Nanobody interface edits against a Rhizobium Rap1a domain protein

The starting design is a 125-residue nanobody that sets all three of its CDR loops against a largely helical surface of a Rap1a immunity protein domain-containing protein from Rhizobium. All structures here are computed, so every effect on binding is a prediction, not a measurement.

Target: MFSKFIGNLIAVTLCAAPMMAQDLKSRSTYDDTPIVCAAYFRMLVRAYEDDGDQLGAKQYMERFNRSYTQGQANITSVGGTEEEAHKVTQRFIDIISEMAEKRQEPALKSLVAMCNRQFP

Starting binder: QVQLQESGGGLVQAGGSLRLSCAASGRTDDIMAIGWFRKAPGKEREFVAAIRWGGTSTYYADSVKGRFAFSRDNAKNTVYLQMNSLKPEDTAVYYCVANDGVRFRLTSESDVDYWGQGTQVTVSS

Predicted starting complex, target first:
């Protein structure tokens, strides 16, 4: 089982990445929901920063920090490193960006709803 | 689902003011931006104004800048559009609109996920 999130939203896109599989090969399982949500929140921090919206950027940075802290802990609990947590976060940023570019809206809406529920 | 309910439309003389309200309900945590489009007779729907739900960024169409202003009551999940110095050209059905976190902008019809029922604003000369 690669991830609860992958199983719940998009199994094909996230499971098919050879680099993803290699980066996580030393781990049997961990809950990647927090790190996926951290990736989403980090993208929104940048969007609000680009608009000069300091309140919006701050609110999403706080959600990023909570989700990333949990995501990093989940990765290290199975023998991963802090650098691996950073790399996995960036990979999910790239995956979410590709989903948005390809207009995969039902999957994106499910991801957004899950993250808003879990990290209000 | 997000539901949007407009109020505050009506008849006003040119130069007058109106305040539109839009109350959001349902999954309001998913809203990224909320705002207004309008449909005048014989014209396509056009963007009027929008505000970021989680921030302070506001955006106005050039035709309303300086005359219209947003405010928000987070406790009531409600936004207000103060419309001042109204002109006959502002006559339209005004629709409250919103999108969820999939699109950051709310300036084109293709950005809209949720539409209210509309409220009529009529500006007489």
């Amino acid at each position: 089982m690669f991830s609860k999130f992958i199983g719940n939203l998009i199994a094909v896109t996230l499971c098919a990445a050879p680099m993803m599989a290699q980066d996580l090969k030393s781990r049997s399982t961990y809950d990647d929901t927090p790190i996926v949500c951290a990736a989403y929140f980090r993208m929104l921090v940048r969007a609000y920063e680009d608009d000069g919206d300091q309140l919006g950027a701050k609110q999403y940075m706080e959600r990023f920090n909570r989700s990333y802290t949990q995501g990093q802990a989940n990765i290290t609990s199975v023998g991963g490193t802090e650098e691996e947590a950073h790399k996995v976060t960036q990979r999910f940023i790239d995956i979410i960006s590709e989903m948005a570019e390809k207009r995969q809206e039902p999957a994106l809406k499910s991801l957004v709803a899950m993250c808003n529920r879990q990290f209000p | 689902q997000v539901q949007l309910q407009e109020s505050g439309g009506g008849l006003v003389q040119a130069g007058g003011s109106l305040r539109l309200s839009c109350a959001a309900s349902g999954r309001t945590d998913d809203i990224m931006a909320i705002g207004w489009f309008r449909k005048a007779p014989g014209k396509e729907r056009e963007f009027v104004a929008a505000i970021r739900w989680g921030g302070t960024s506001t955006y106005y169409a050039d035709s309303v800048k300086g005359r219209f202003a947003f405010s928000r009551d987070n406790a009531k999940n409600t936004v207000y559009l103060q419309m001042n110095s109204l002109k006959p050209e502002d006559t339209a059905v005004y629709y409250c609109v919103a999108n969820d976190g999939v699109r950051f902008r709310l300036t084109s019809e293709s950005d809209v996920d949720y539409w209210g029922q509309g409220t009529q604003v009529t500006v007489s000369s």

Numbering runs sequentially along each chain, not by an antibody scheme. In CDR1, binder D29 and D30 hydrogen-bond to target N116, and M32 rests against target L44 and Y48. CDR2 engages target Y48, D51, D53 and L55. In CDR3, binder V102 and F104 supply nonpolar contact, while D100, R103 and D113 form salt bridges with the target's K109 or E105.

The first step combines S57→F and R103→K. Binder S57 hydrogen-bonds to target D53, and binder R103 pairs with target E105 near the target's own R103. The variant ranks lower than its parent, the best design so far, and cannot be placed reliably. Losing the serine hydroxyl may matter, but neither edit is isolated.

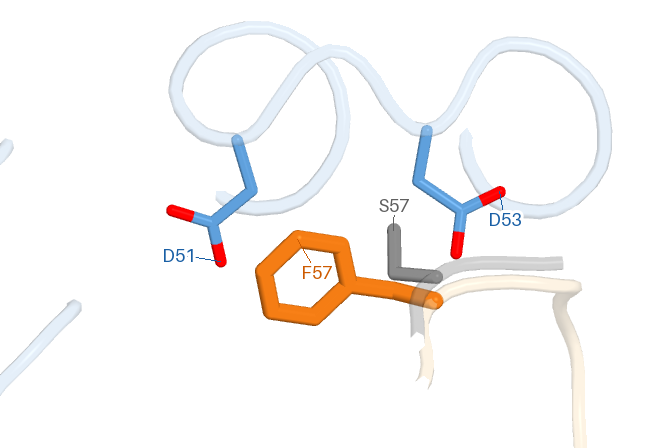
S57→F near target D51 and D53, with the old side chain gray, the new one orange and target residues blue. Throughout, dashed lines are the polar contacts of just the one model drawn; the discussion ignores those that don't recur across predictions.

R52→F replaces an arginine that lies against target Y48 and forms a salt bridge with D51. Predicted binding is greatly reduced, and no dependable pose emerges. A rigid, nonpolar ring probably fits poorly beside this acidic patch.

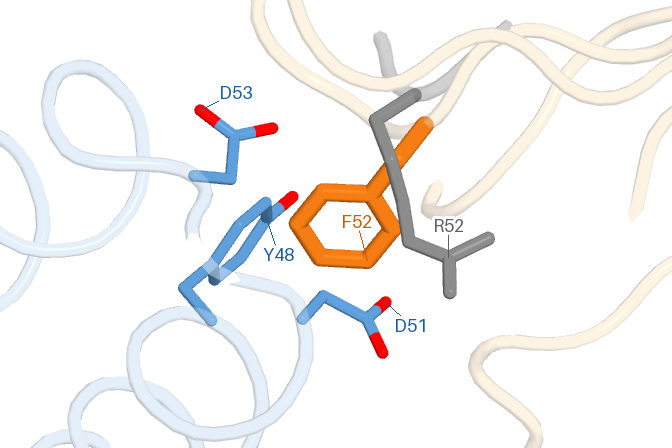
R52→F laid onto the parent's pose, with target Y48, D51 and D53.

R105→K alters a CDR3 residue that only grazes target D51. The edit is predicted to be harmless but brings no gain, so the parent stays. The lysine finds no steady partner, suggesting that little is at stake here in this design.

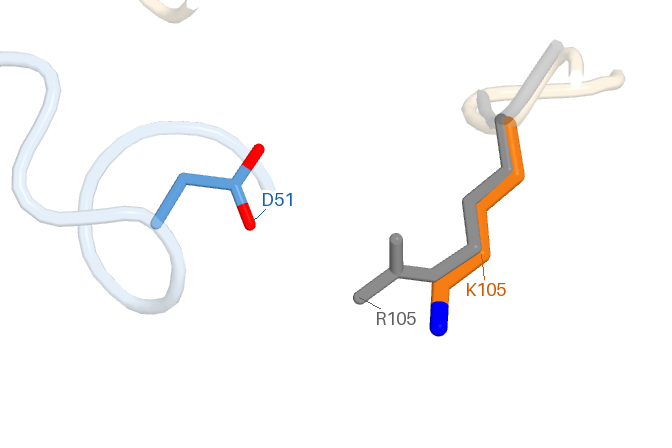
R105→K beside target D51.

G54→K adds a side chain where CDR2 skims target Y48, L55, G56 and Q59. This design ranks higher and becomes the parent. K54 lies against target Q59 and Y60 and makes a backbone hydrogen bond to Y48, while the backbone of binder G55 bonds to Q59. These gains apparently outweigh the nearby positive charge of target R63.

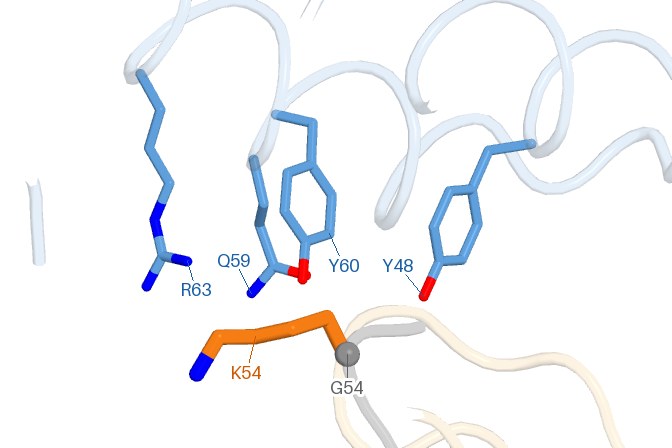
G54→K among target Y48, Q59, Y60 and R63.

D30→Q changes a hydrogen-bond partner of target N116, and predicted binding is reduced. The glutamine touches target A113 instead, and binder V102 loses contact with target E105. The shorter, charged aspartate seems better placed to reach N116.

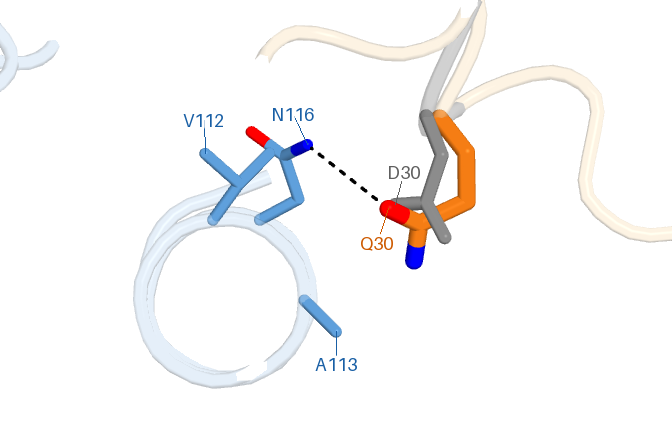
D30→Q with target V112, A113 and N116.

Next, G55→D replaces the glycine whose backbone bonds to target Q59. The variant ranks far lower, with no trustworthy placement. This turn may lack room for a side chain, or the added charge may be repelled by target D53.

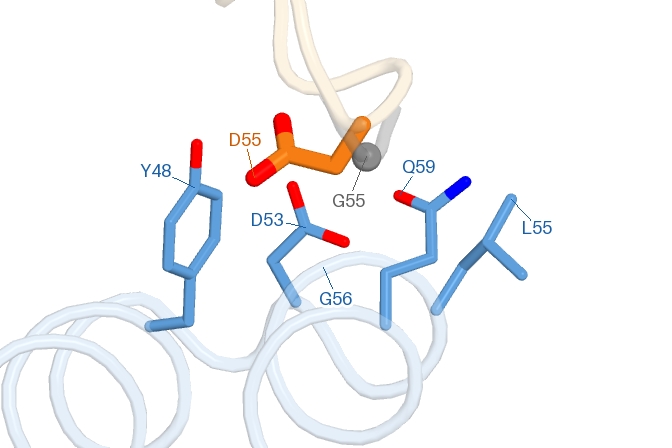
G55→D laid onto the parent's pose, with target Y48, D53, L55, G56 and Q59.

K54→T shortens the residue that contacts target Y48, Q59 and Y60. Predicted binding is essentially unchanged, and lysine is retained. Threonine keeps the same backbone bond and packing without a charge near target R63, so the advantage over glycine probably comes from filling this space.

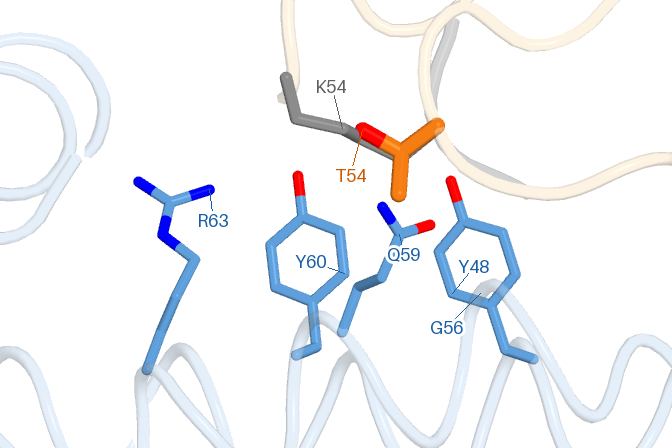
K54→T with target Y48, G56, Q59, Y60 and R63.

S57→R and G101→N come together, at the serine bonded to target D53 and a glycine that brushes target Y40 and V112. The pair is predicted to be very harmful. No reliable pose results; both edits enlarge small interface residues, so crowding at either site is plausible.

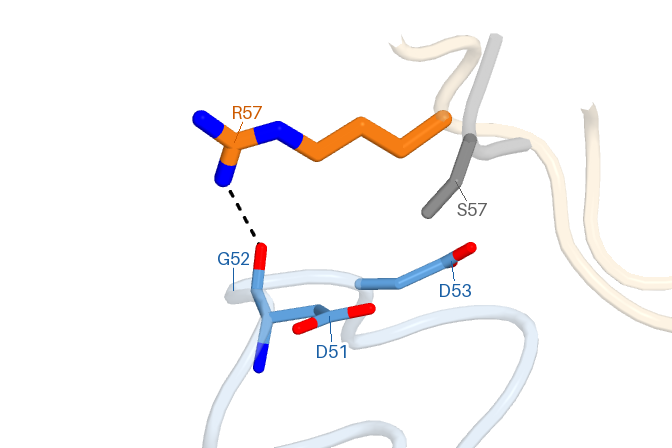
S57→R near target D51, G52 and D53.

R52→Q puts a neutral amide in place of the arginine contacting target Y48 and D51. Predicted binding is improved, and the edit is carried forward. Q52 still rests on Y48, but the salt bridge is gone, as are binder D29's backbone bond to target N116 and binder V102's contact with target E105. These losses do not explain the gain, though a smaller, flexible polar residue may fit more easily.

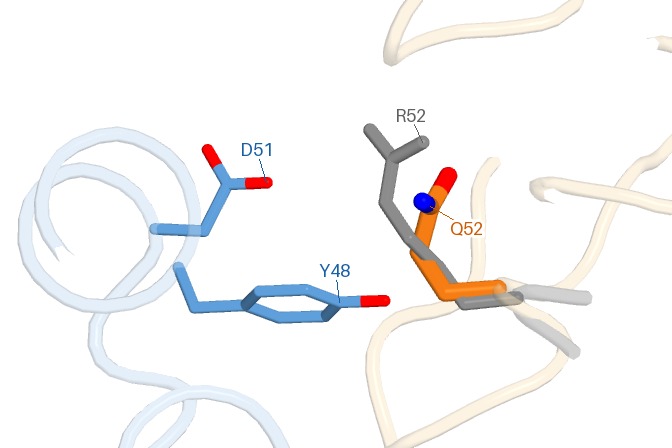
R52→Q beside target Y48 and D51.

F104→R exchanges a CDR3 ring that now touches target K4, A47 and Y48. The result ranks lower. Arginine contacts target L44, A47 and Y48, bonds to the A47 backbone and pairs with D51, but binder Y59, G101 and V102 lose their respective contacts with target D51, Y40 and K109. The new polar bonds appear to come at the expense of the surrounding fit.

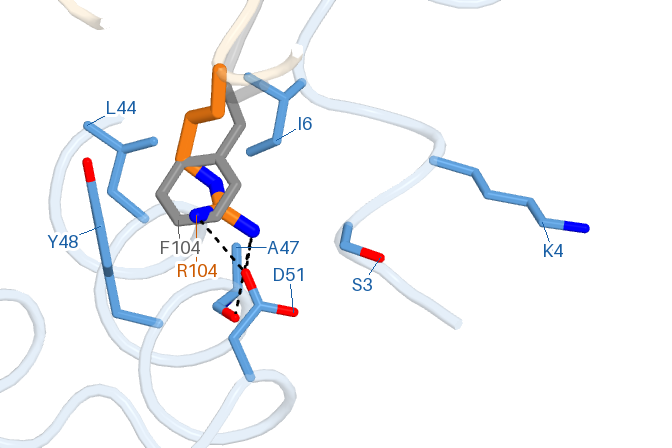
F104→R with target K4, L44, A47, Y48 and D51.

The next step joins M32→I, at a contact with target L44, and D100→E, at a salt bridge with target K109. Together they are predicted to be helpful, and both enter the parent. I32 keeps the L44 contact, while E100 lies against K109 without the bridge. Binder D29 gains a salt bridge to target R63 and contact with N116, and binder S57 gains a bond to target D51; binder Y59 and V102 each lose a contact. A small shift across the interface may be responsible, and neither edit can be credited alone.

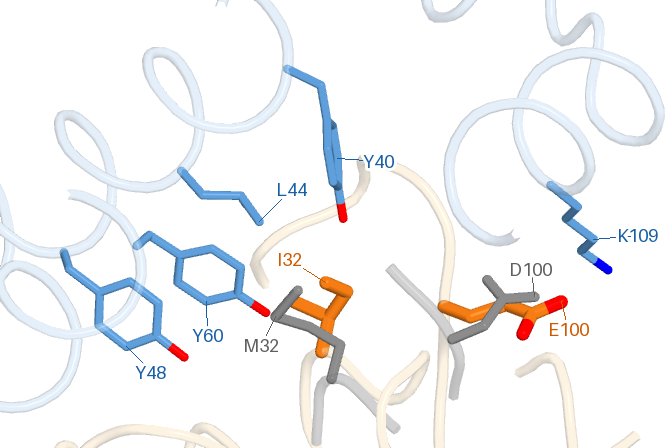
M32→I and D100→E with target Y40, L44, Y48, Y60 and K109.

F104→E and D113→Q change the ring on target A47 and Y48 and the acid paired with target K109. Predicted binding is sharply reduced, and the pose is uncertain. Placing an acid near target D51, removing the salt bridge, or both could account for this.

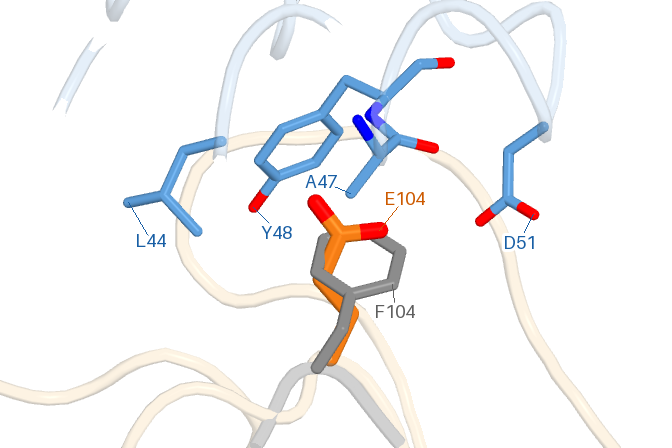
F104→E laid onto the parent's pose, with target L44, A47, Y48 and D51.

S57→L removes a hydroxyl that now bonds to both target D51 and D53. The variant ranks lower. Leucine touches D51 and keeps only the backbone bond to D53, and binder D29 leaves target N116. The two carboxylates likely favor a small hydrogen-bond donor.

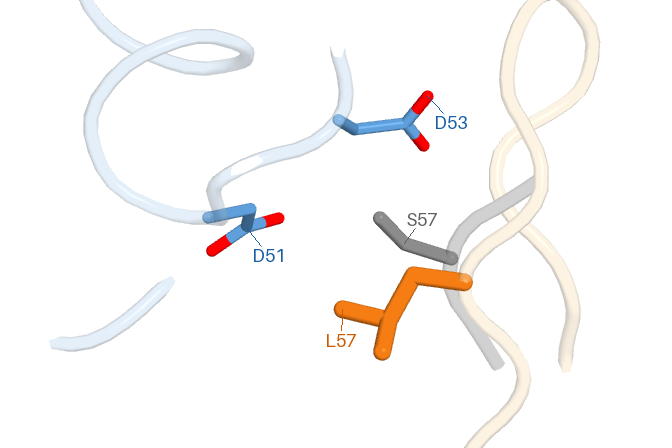
S57→L beside target D51 and D53.

Q52→R returns the original residue to its place against target Y48. In this parent, it is predicted to be very harmful. The salt bridge to target D51 and binder Y59's bond both return, but binder S57 and R105 lose their bonds to D51, and binder K54 loses its bond to Y48. Arginine may compete with neighbors that serve this acid better.

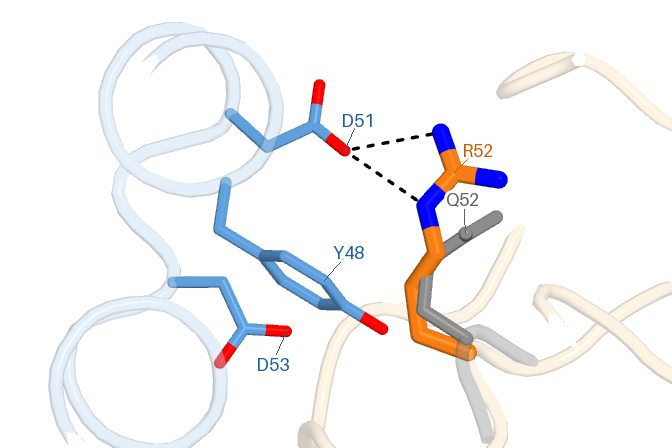
Q52→R with target Y48, D51 and D53.

D29→F is paired with T56→S. Binder D29 contacts target R63 and N116, while T56 bonds to target D53 and leans on L55. The design ranks far lower. F29 lies against target N116 and P120 without the R63 bridge, S56 keeps the D53 bonds but misses L55, and binder K54 loses its Y48 bond. Either edit could contribute.

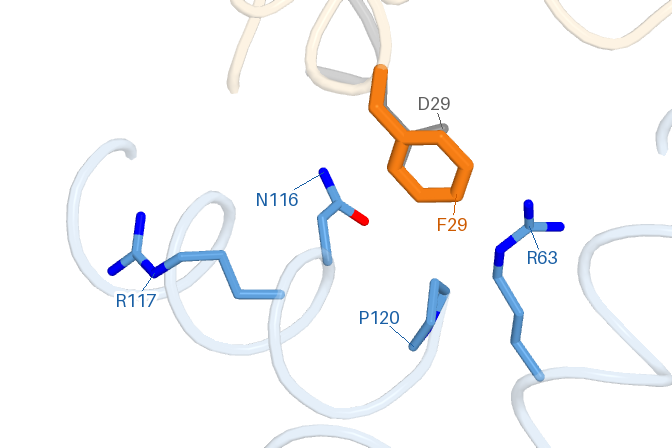
D29→F with target R63, N116, R117 and P120.

F104→T shrinks the side chain covering target A47 and Y48, and predicted binding is reduced. Threonine still touches both and bonds to target D51. Despite some gains elsewhere, binder K54, S57 and V102 lose contacts with target Y48, D51 and L108, respectively. As with arginine, this suggests that the ring helps seat the neighboring loops.

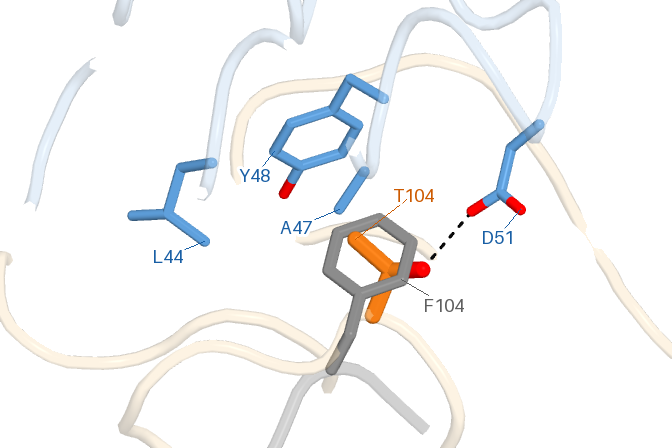
F104→T with target L44, A47, Y48 and D51.

S57→D substitutes an acid for the serine bonded to target D51 and D53. It ranks far lower and yields no convincing pose. Repulsion among three neighboring carboxylates is the likely cause.

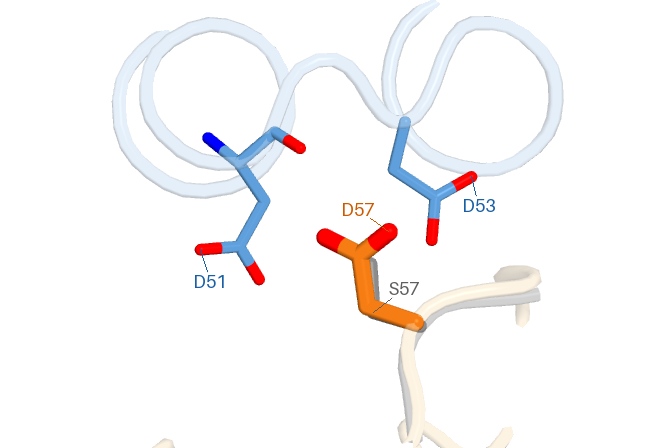
S57→D laid onto the parent's pose, with target D51 and D53.

T56→S, at the contact with target D53 and L55, is now combined with R105→K, whose arginine pairs with target D51 in this parent. The combination is predicted to be harmful. Serine again misses L55, lysine hardly reaches D51, and binder K54 loses its Y48 bond, although binder Q52, Y59 and F104 gain contacts. R105→K was neutral before that salt bridge existed, so the loss cannot be assigned to T56→S alone.

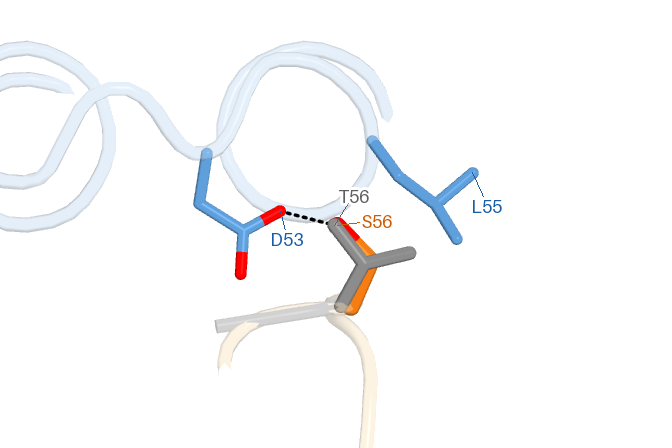
T56→S beside target D53 and L55.

The best design overall carries M32→I, R52→Q, G54→K and D100→E. It ranks far higher than the start, and its interface is predicted with confidence.

Final binder: QVQLQESGGGLVQAGGSLRLSCAASGRTDDIIAIGWFRKAPGKEREFVAAIQWKGTSTYYADSVKGRFAFSRDNAKNTVYLQMNSLKPEDTAVYYCVANEGVRFRLTSESDVDYWGQGTQVTVSS

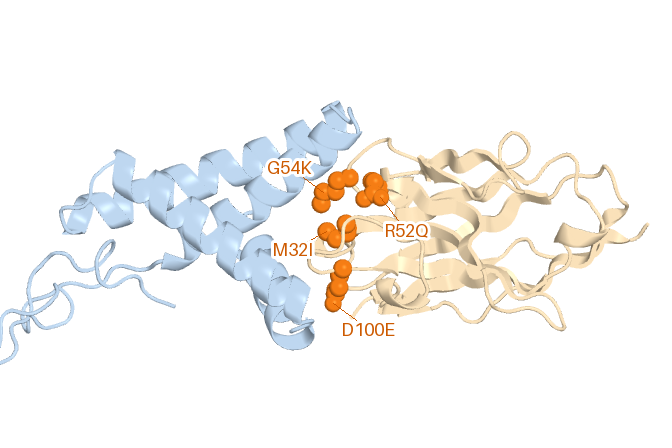
The final complex, with the target pale blue, the binder pale orange and side chains that differ from the start as orange spheres.

The predictions favor a binder that meets target D51 and D53 with small hydrogen-bond donors, S57 and T56, supported by the R105 salt bridge to D51. Around target Y48, they favor neutral glutamine at binder position 52, phenylalanine at 104, and glycine at 55. Position 54 benefits from a side chain that reaches target Y60, with lysine and threonine about equal. On the flanks, the favored design keeps binder D29 and D30 near target R63 and N116, I32 against target L44, and E100 and D113 at target K109, although of these positions only 30 is tested alone.

The predictions argue against acids at binder positions 55 and 57, bulk at 57, arginine or phenylalanine at 52, and polar replacements at 104. An added bond to target D51 is not enough to improve predicted binding when the surrounding contacts give way.